The target was a MoaD/ThiS family protein from a Candidatus Bathyarchaeota archaeon: MKIKVVYLGVVRHKVGKKEEEYELAEGSLVRDLLSRIVEAHGELKGIINGEGESPVDPTLIATLNNSIINLNSGSKIKLRNGDVLTLMTVIGGG

The starting design was a 65-residue minibinder: SEEKIREVKMLTRLMAIVTRDIDRIIEEAGEPSKEDLEEIDNDSEMYAFLHRVLVKIVGELIAAQ

Backbone model:
Amino acid sequence: MKIKVVYLGVVRHKVGKKEEEYELAEGSLVRDLLSRIVEAHGELKGIINGEGESPVDPTLIATLNNSIINLNSGSKIKLRNGDVLTLMTVIGGG
Amino acid sequence: SEEKIREVKMLTRLMAIVTRDIDRIIEEAGEPSKEDLEEIDNDSEMYAFLHRVLVKIVGELIAAQ
Repeated sequence: MKIKVVYLGVVRHKVGKKEEEYELAEGSLVRDLLSRIVEAHGELKGIINGEGESPVDPTLIATLNNSIINLNSGSKIKLRNGDVLTLMTVIGGG
Repeated sequence: SEEKIREVKMLTRLMAIVTRDIDRIIEEAGEPSKEDLEEIDNDSEMYAFLHRVLVKIVGELIAAQ
């Protein structure tokens, strides 16, 4: 299945792209997508924490299809083909 | 719900922060560079995104009445 990730604000600057498409196995969870994102963009690890137990950046807004999700408690949300995850943070030191 | 109201407050505060950043760039740049304009464009995209999320939440609050 294909998932679109949209990057906004400081996240966009760190990644260097407006958006990307990821291909995941059917039945994949939000946490599986986060792991793929951190693997591709190690600079996001401290913000989204896709691989660790450290807290996500508290200034991060994440949405799945324009609905706000919490990346910690929502990490087990099951993805569907064509889903859109948006990651945004305003704060980047100035 | 109480959580959705909290989210509305957060979104409106973030939209204000983004608008203020646009004002700051314009005011500090006597003649905006291409980089300044790209930053304003990015801020504008953030504003539009925040607004879409806000509209969805407000619609959900209205529907729950």

The site centred on a largely nonpolar strand surface formed by target Leu8, Ile61, Thr63, Thr86 and Met88. It was bordered by a basic patch (target Arg12, His13 and Lys18) and a loop (target Asn65 to Ile68). Helix 2 of the binder covered the centre with Met46, Phe49 and Leu50, met the patch with Asn42 and Glu45, and reached the loop with Val53 and Lys56. Helix 1 leaned against target Ile61 and Ile68.

All structures and binding changes were computed, and none was measured experimentally. Each mutant was compared with the parent sequence, the best design up to that point. Residues belong to the binder unless labelled as the target's.

With E39D, binding was predicted to be better. Glu39, in helix 2, had no stable partner, whereas Asp39 formed a hydrogen bond with target His13. The shorter side chain probably held its carboxylate in a better position to meet the imidazole ring. E39D was carried forward.

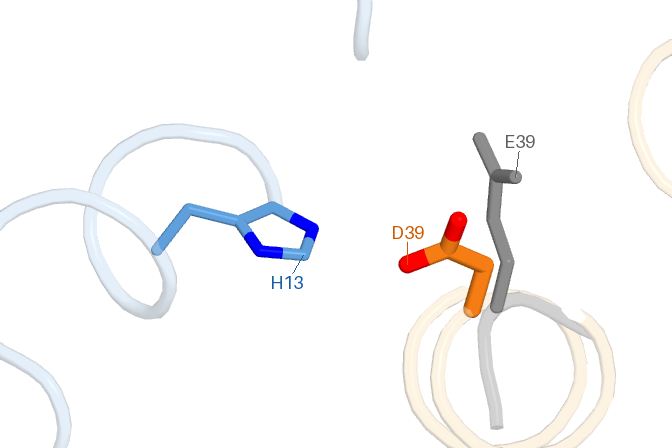
E39D beside target His13, with the old side chain gray, the new one orange and target residues blue. Dashes in these pictures mark polar contacts in a single prediction; the description keeps to bonds found in a majority of the models.

After K56S, modelled binding moved downward. Lys56, in helix 2, had lain against target Asn66 and hydrogen-bonded to target Ser67 and the backbone of target Asn65. Serine kept none of these contacts, presumably being too short to reach the loop. The salt bridge from Glu45 to target Lys18 also disappeared.

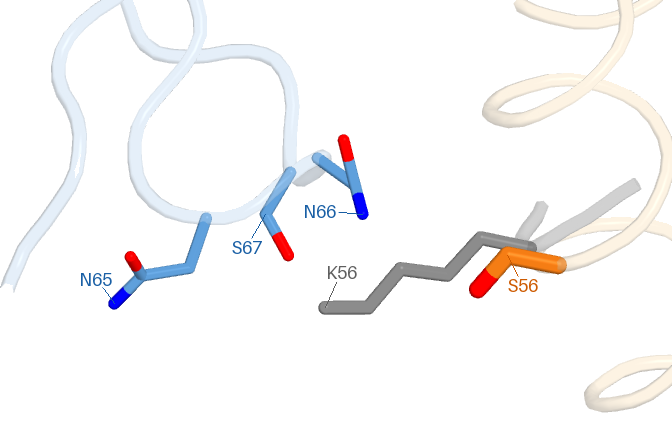
K56S with target Asn65, Asn66 and Ser67.

The E7A/R52E mutant was expected to bind less tightly than the parent sequence. In helix 1, alanine gave up most of the contact between Glu7 and target Ile68. In helix 2, Glu52 hydrogen-bonded to target Asn66, which Arg52 had only grazed, and Asn42 settled against target Arg12. Lost packing may have outweighed these gains, but neither mutation was tested alone.

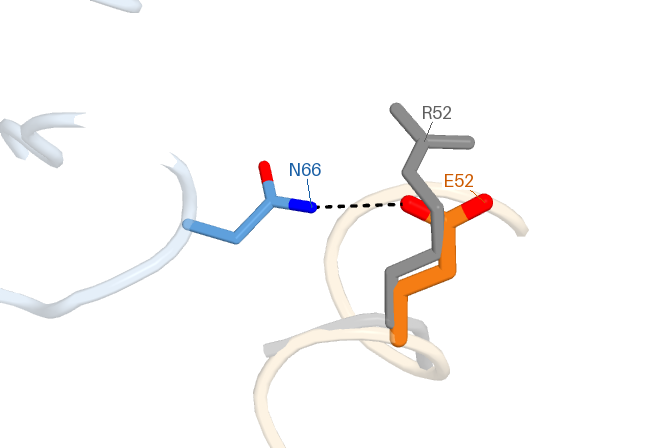
R52E with target Asn66.

M46D led to a large predicted impairment. Met46 had rested against target Leu8, Gly9, Met88 and Ile91. The mutant could not be placed reliably on the target, so its contacts were unknown. A likely cause was the cost of stripping water from a carboxylate on a nonpolar surface.

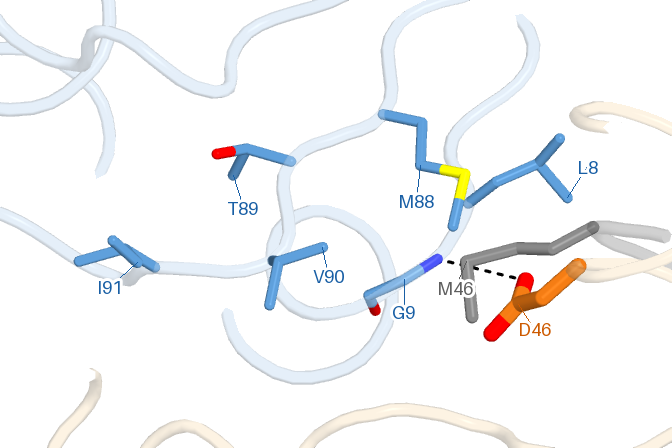
M46D with target Leu8, Gly9 and Met88 to Ile91.

When E7Q/F49L was introduced, predicted binding improved. Gln7 retained the contact with target Ile68, and Leu49 covered target Leu8, Thr86 and Met88 without reaching target Thr63 as phenylalanine had. Asn42 and Glu45 gained packing against target Arg12 and Leu8, respectively, and Asp41 formed a salt bridge with target Arg12. Meanwhile Glu45 lost its bridge to target Lys18, and Lys56 released target Asn65 and Asn66. The smaller leucine may have let helix 2 settle differently, although the two mutations were not separated. Both joined E39D in the parent sequence.

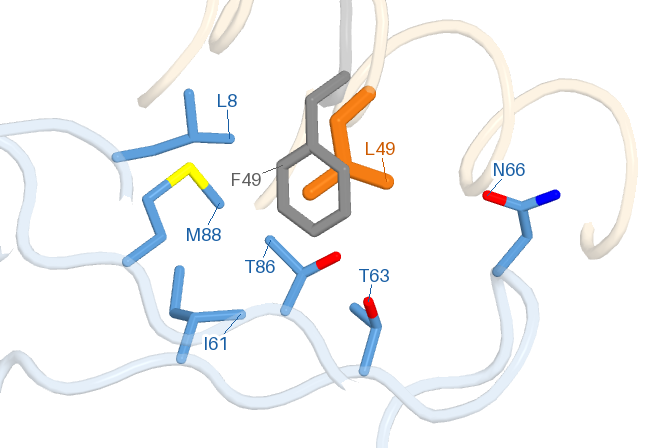
F49L with target Leu8, Ile61, Thr63, Asn66, Thr86 and Met88.

Computed binding moved neither up nor down after I17H. Ile17, in helix 1, only brushed the target's tail from Val90 to Gly93, and histidine made similarly faint contact with target Val90 and Ile91. Lys56 regained its hydrogen bond to the backbone of target Asn65 without evident benefit. Ile17 was retained.

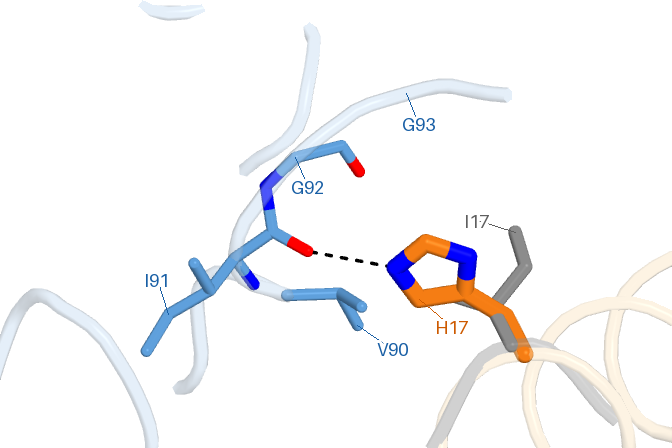
I17H with target Val90 to Gly93.

The N42H/R52K mutant was predicted to bind more weakly. Like asparagine, His42 bonded to the backbone of target Gly9 and touched target Arg12, and it added packing against target Gly9 and His13. Lys52 stayed against target Asn66 but lacked the arginine's hydrogen bond. Although Lys56 recovered its bond to target Asn65, Asp39 lost target His13 and Asp41 lost its bridges to target Arg12 and Lys18. The bulkier ring may have displaced these acids, though R52K could also have contributed.

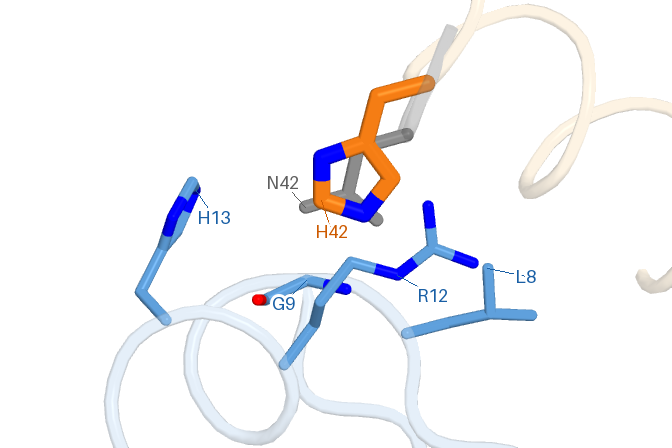
N42H with target Leu8, Gly9, Arg12 and His13.

I17L had no net effect on modelled binding. Leucine skimmed only target Val90, where isoleucine had lightly touched more of the tail. Side-chain branching seemed to matter little at this peripheral position, and the parent sequence was kept.

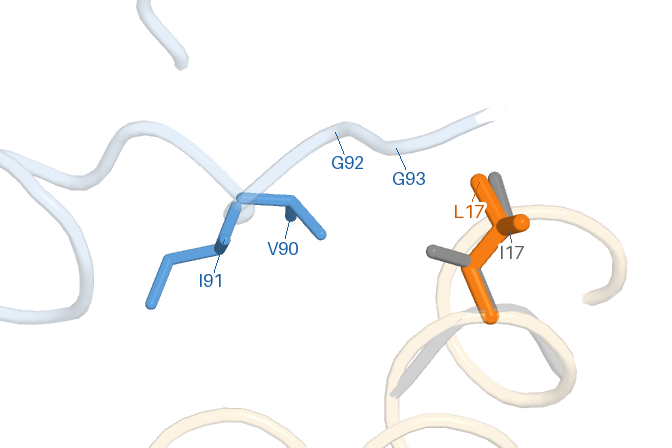
I17L with target Val90 to Gly93.

With L14A/E45V, binding was expected to be poorer. Leu14, in helix 1, had nestled against target Ile61 and Val90, which alanine scarcely reached. Val45 still touched target Leu8 but could not replace the glutamate's salt bridge to target Arg12. Asp41 also lost target Lys18, and Leu49 lost target Leu8. New nonpolar contacts from Met10, Leu11 and Ile17 apparently did not compensate, and either mutation could have been responsible.

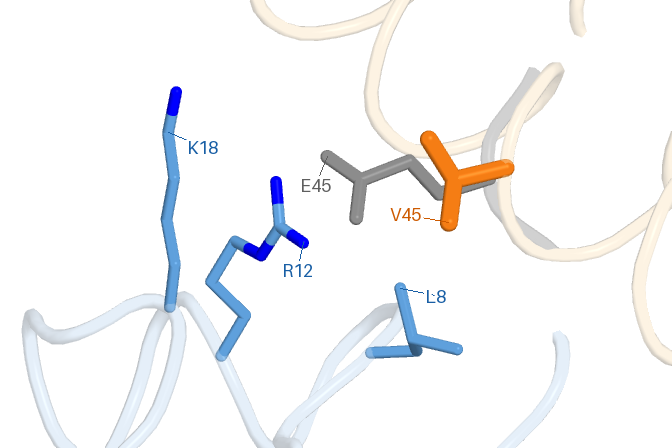
E45V with target Leu8, Arg12 and Lys18.

Predicted binding stayed about level after D41Q. The salt bridges from Asp41, in helix 2, to target Arg12 and Lys18 gave way to a hydrogen bond with that lysine. Lys56 regained its bond to target Asn65, while Glu45 left target Leu8. A neutral polar group thus appeared sufficient at position 41, but the mutation was not adopted.

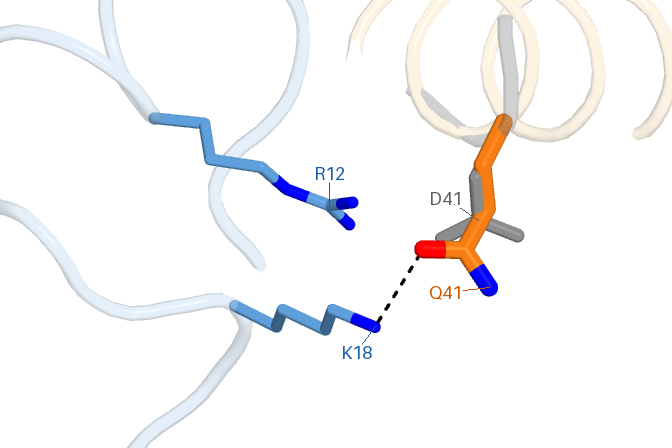
D41Q with target Arg12 and Lys18.

The L49Y mutant was computed to bind less tightly than the parent sequence. Tyrosine preserved the leucine's contacts and added hydrogen bonds to target Thr63 and Asn66, and helix 1 gained packing. However, Arg52 lost its hydrogen bond to target Asn66, and Asp41 lost its salt bridges. The large ring may have shifted helix 2, and its new bonds may have done little more than repay the burial of a hydroxyl.

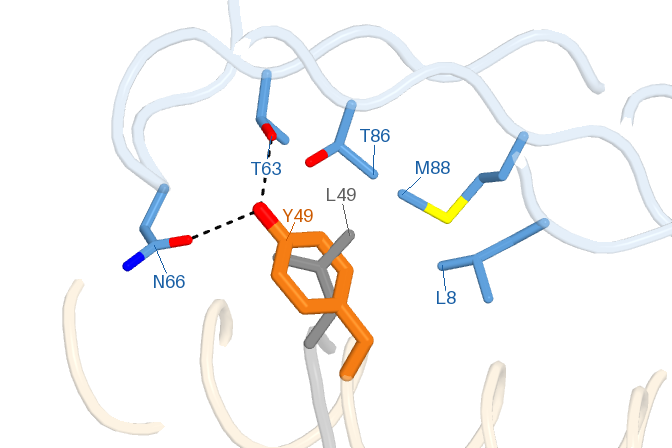
L49Y with target Leu8, Thr63, Asn66, Thr86 and Met88.

I17T produced essentially no change in predicted binding. Threonine sat against target Val90 more firmly than isoleucine had, with no other contacts gained or lost. Position 17 therefore seemed to tolerate polar and nonpolar residues alike, and isoleucine stayed.

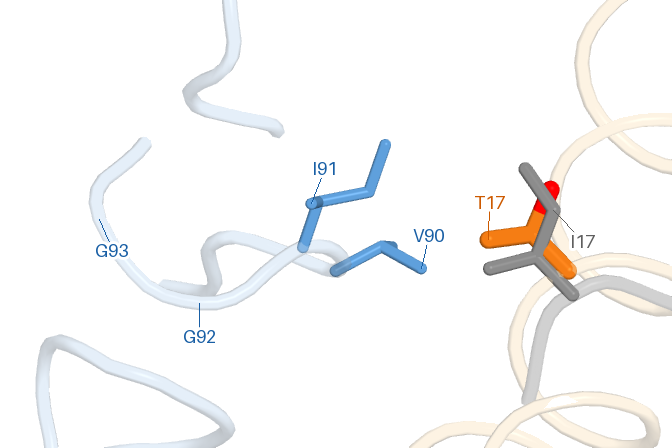
I17T with target Val90 to Gly93.

When D39N/N42D was made, modelled binding was far poorer. Asn39 did not maintain the hydrogen bond to target His13, and Asp42 lost the asparagine's contacts with target Gly9 and Arg12. The bridge from Asp41 to target Arg12 also broke. Because net charge was unchanged, the result suggested that the placement of acid and amide mattered, perhaps because an amide can donate a hydrogen bond and a carboxylate cannot.

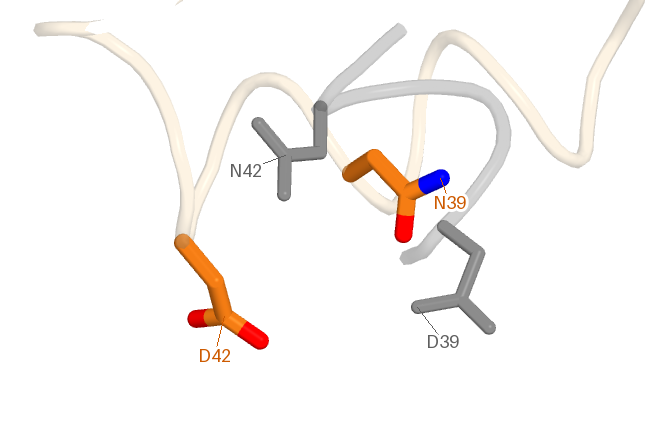
D39N/N42D, with the parent binder laid onto the mutant's pose.

M46D, now made in the E7Q/E39D/F49L parent sequence, sent computed binding sharply downward. Methionine had covered target Leu8, Gly9, Met88 and Val90, and the mutant again yielded no trustworthy bound arrangement. This nonpolar surface appeared to reject the charge in either background.

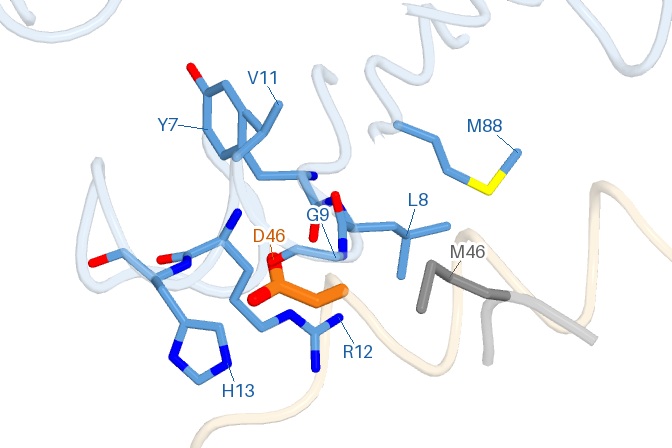
M46D laid onto the parent's pose, with target residues including Leu8, Gly9, Arg12 and Met88.

The M46Y/L49I mutant was expected to bind far less tightly. Tyr46 kept target Leu8, Gly9 and Met88, exchanged target Val90 for target Thr89 and Ile91, and hydrogen-bonded to that threonine's backbone. Ile49 touched the same residues as leucine. Asp21 gained contact with target Ile91, while Leu14 lost target Val90 and Arg52 lost its bond to target Asn66. These contacts did not explain so large a drop. A rigid ring or a β-branched side chain may have fitted the centre poorly.

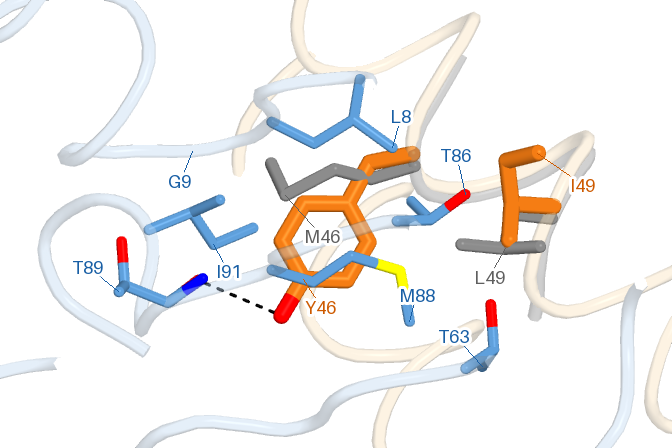
M46Y/L49I with target Leu8, Gly9, Thr63, Thr86, Met88, Thr89 and Ile91.

E45D brought a predicted enhancement of binding. Aspartate gave up the contact with target Leu8 but kept the salt bridge to target Arg12 and now also lay against that residue. Asn42 drew against target Gly9, and Lys56 recovered its contacts with target Asn65 and Asn66. The shorter acid probably let helix 2 sit more snugly while preserving the charge pair. E45D was carried forward.

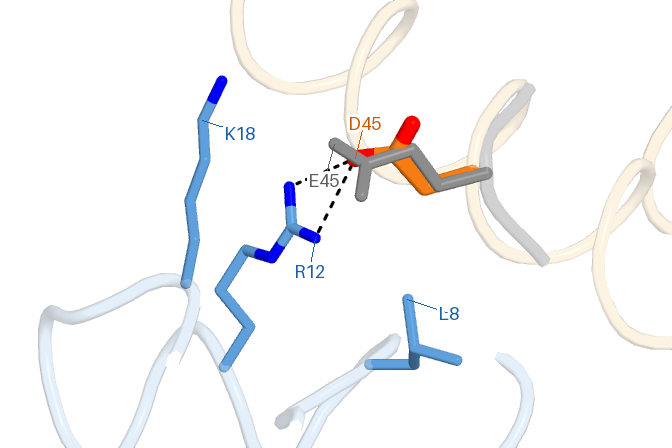
E45D with target Leu8, Arg12 and Lys18.

With R24K/N42H, binding was predicted to be poorer. Neither arginine nor lysine at position 24, in helix 1, engaged the target consistently. His42 kept the asparagine's contacts and extended to target Leu8 and His13, but Asp39 lost its bond to that histidine. Target Arg12 also lost its bridge with Asp41 and its packing with Asp45. Similar losses in both His42 mutants pointed to crowding by the ring, although N42H was never tested alone.

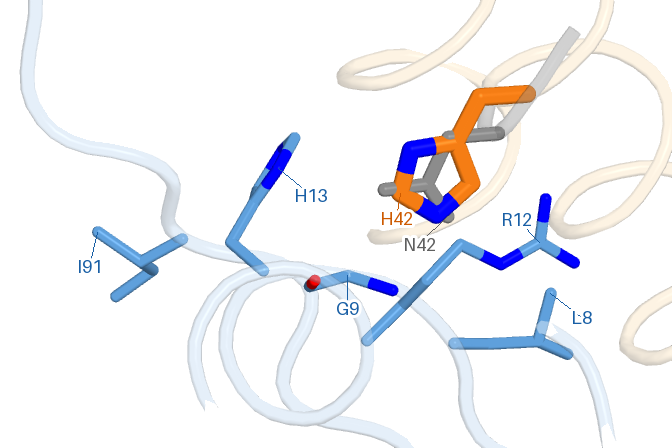
N42H with target Leu8, Gly9, Arg12, His13 and Ile91.

Modelled binding fell steeply after K56G. Glycine abolished the lysine's contacts with target Asn65, Asn66 and Ser67. Gln7, Asp45 and Arg52 also lost packing against target Ile68, Arg12 and Asn66, respectively, while Ile17 gained target Val90. Together with K56S, this suggested a need for a long side chain to reach the loop. Glycine may additionally have destabilized helix 2.

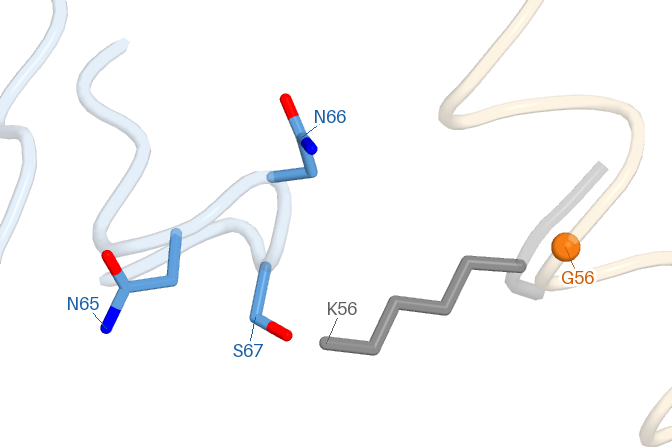
K56G with target Asn65, Asn66 and Ser67.

The V18I/M46L mutant was expected to bind more weakly than the parent sequence. Position 18, in helix 1, remained in marginal contact with target Val90. Leu46 kept target Leu8, Met88 and Val90 but lost target Gly9, and Arg52 disengaged from target Asn66. Branched leucine may have followed the surface less closely than flexible methionine, though an effect of V18I was not excluded.

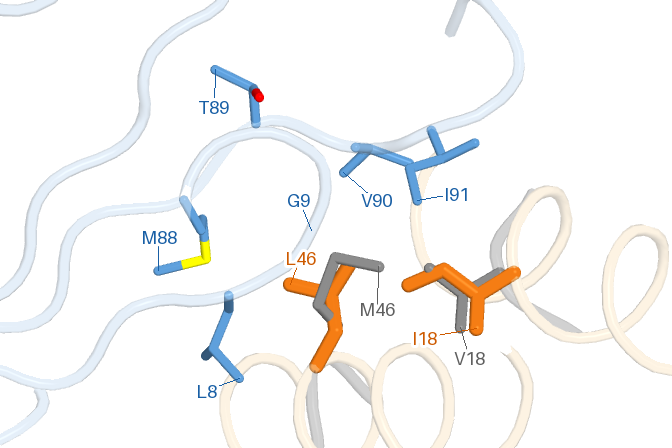
V18I/M46L with target Leu8, Gly9 and Met88 to Ile91.

The best design overall carried E7Q/E39D/E45D/F49L, had a confidently modelled interface, and was predicted to bind far better than the starting design: SEEKIRQVKMLTRLMAIVTRDIDRIIEEAGEPSKEDLEDIDNDSDMYALLHRVLVKIVGELIAAQ

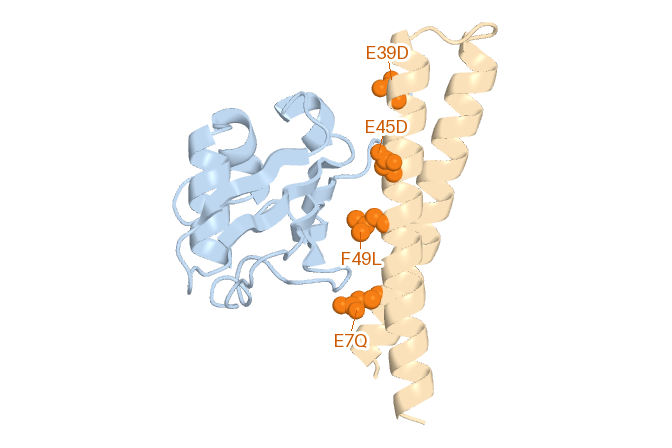
The final complex, with the target pale blue, the binder pale orange and side chains that differ from the start as orange spheres.

Overall, the predictions favored a nonpolar centre held between polar anchors on helix 2. The centre was best served by flexible methionine at position 46 and leucine at 49, over target Leu8 and Met88, with Met10, Leu14, Leu50 and Val53 completing the nonpolar face. At the basic patch, the favored arrangement was short acids at 39 and 45, facing target His13 and Arg12, with Asn42 bonded to the backbone of target Gly9. At the target's Asn65 to Ile68 loop, it was a long hydrogen-bond donor, Lys56, accompanied by Arg52 and Gln7. Positions 17 and 41 tolerated the substitutions tried.

The predictions disfavored an acid at 46, tyrosine at 49 and short residues at 56. On the weaker evidence of paired mutations, they also argued against replacing Asn42, placing tyrosine or leucine at 46, removing the acid at 39 or 45, and trimming position 7 or 14 to alanine.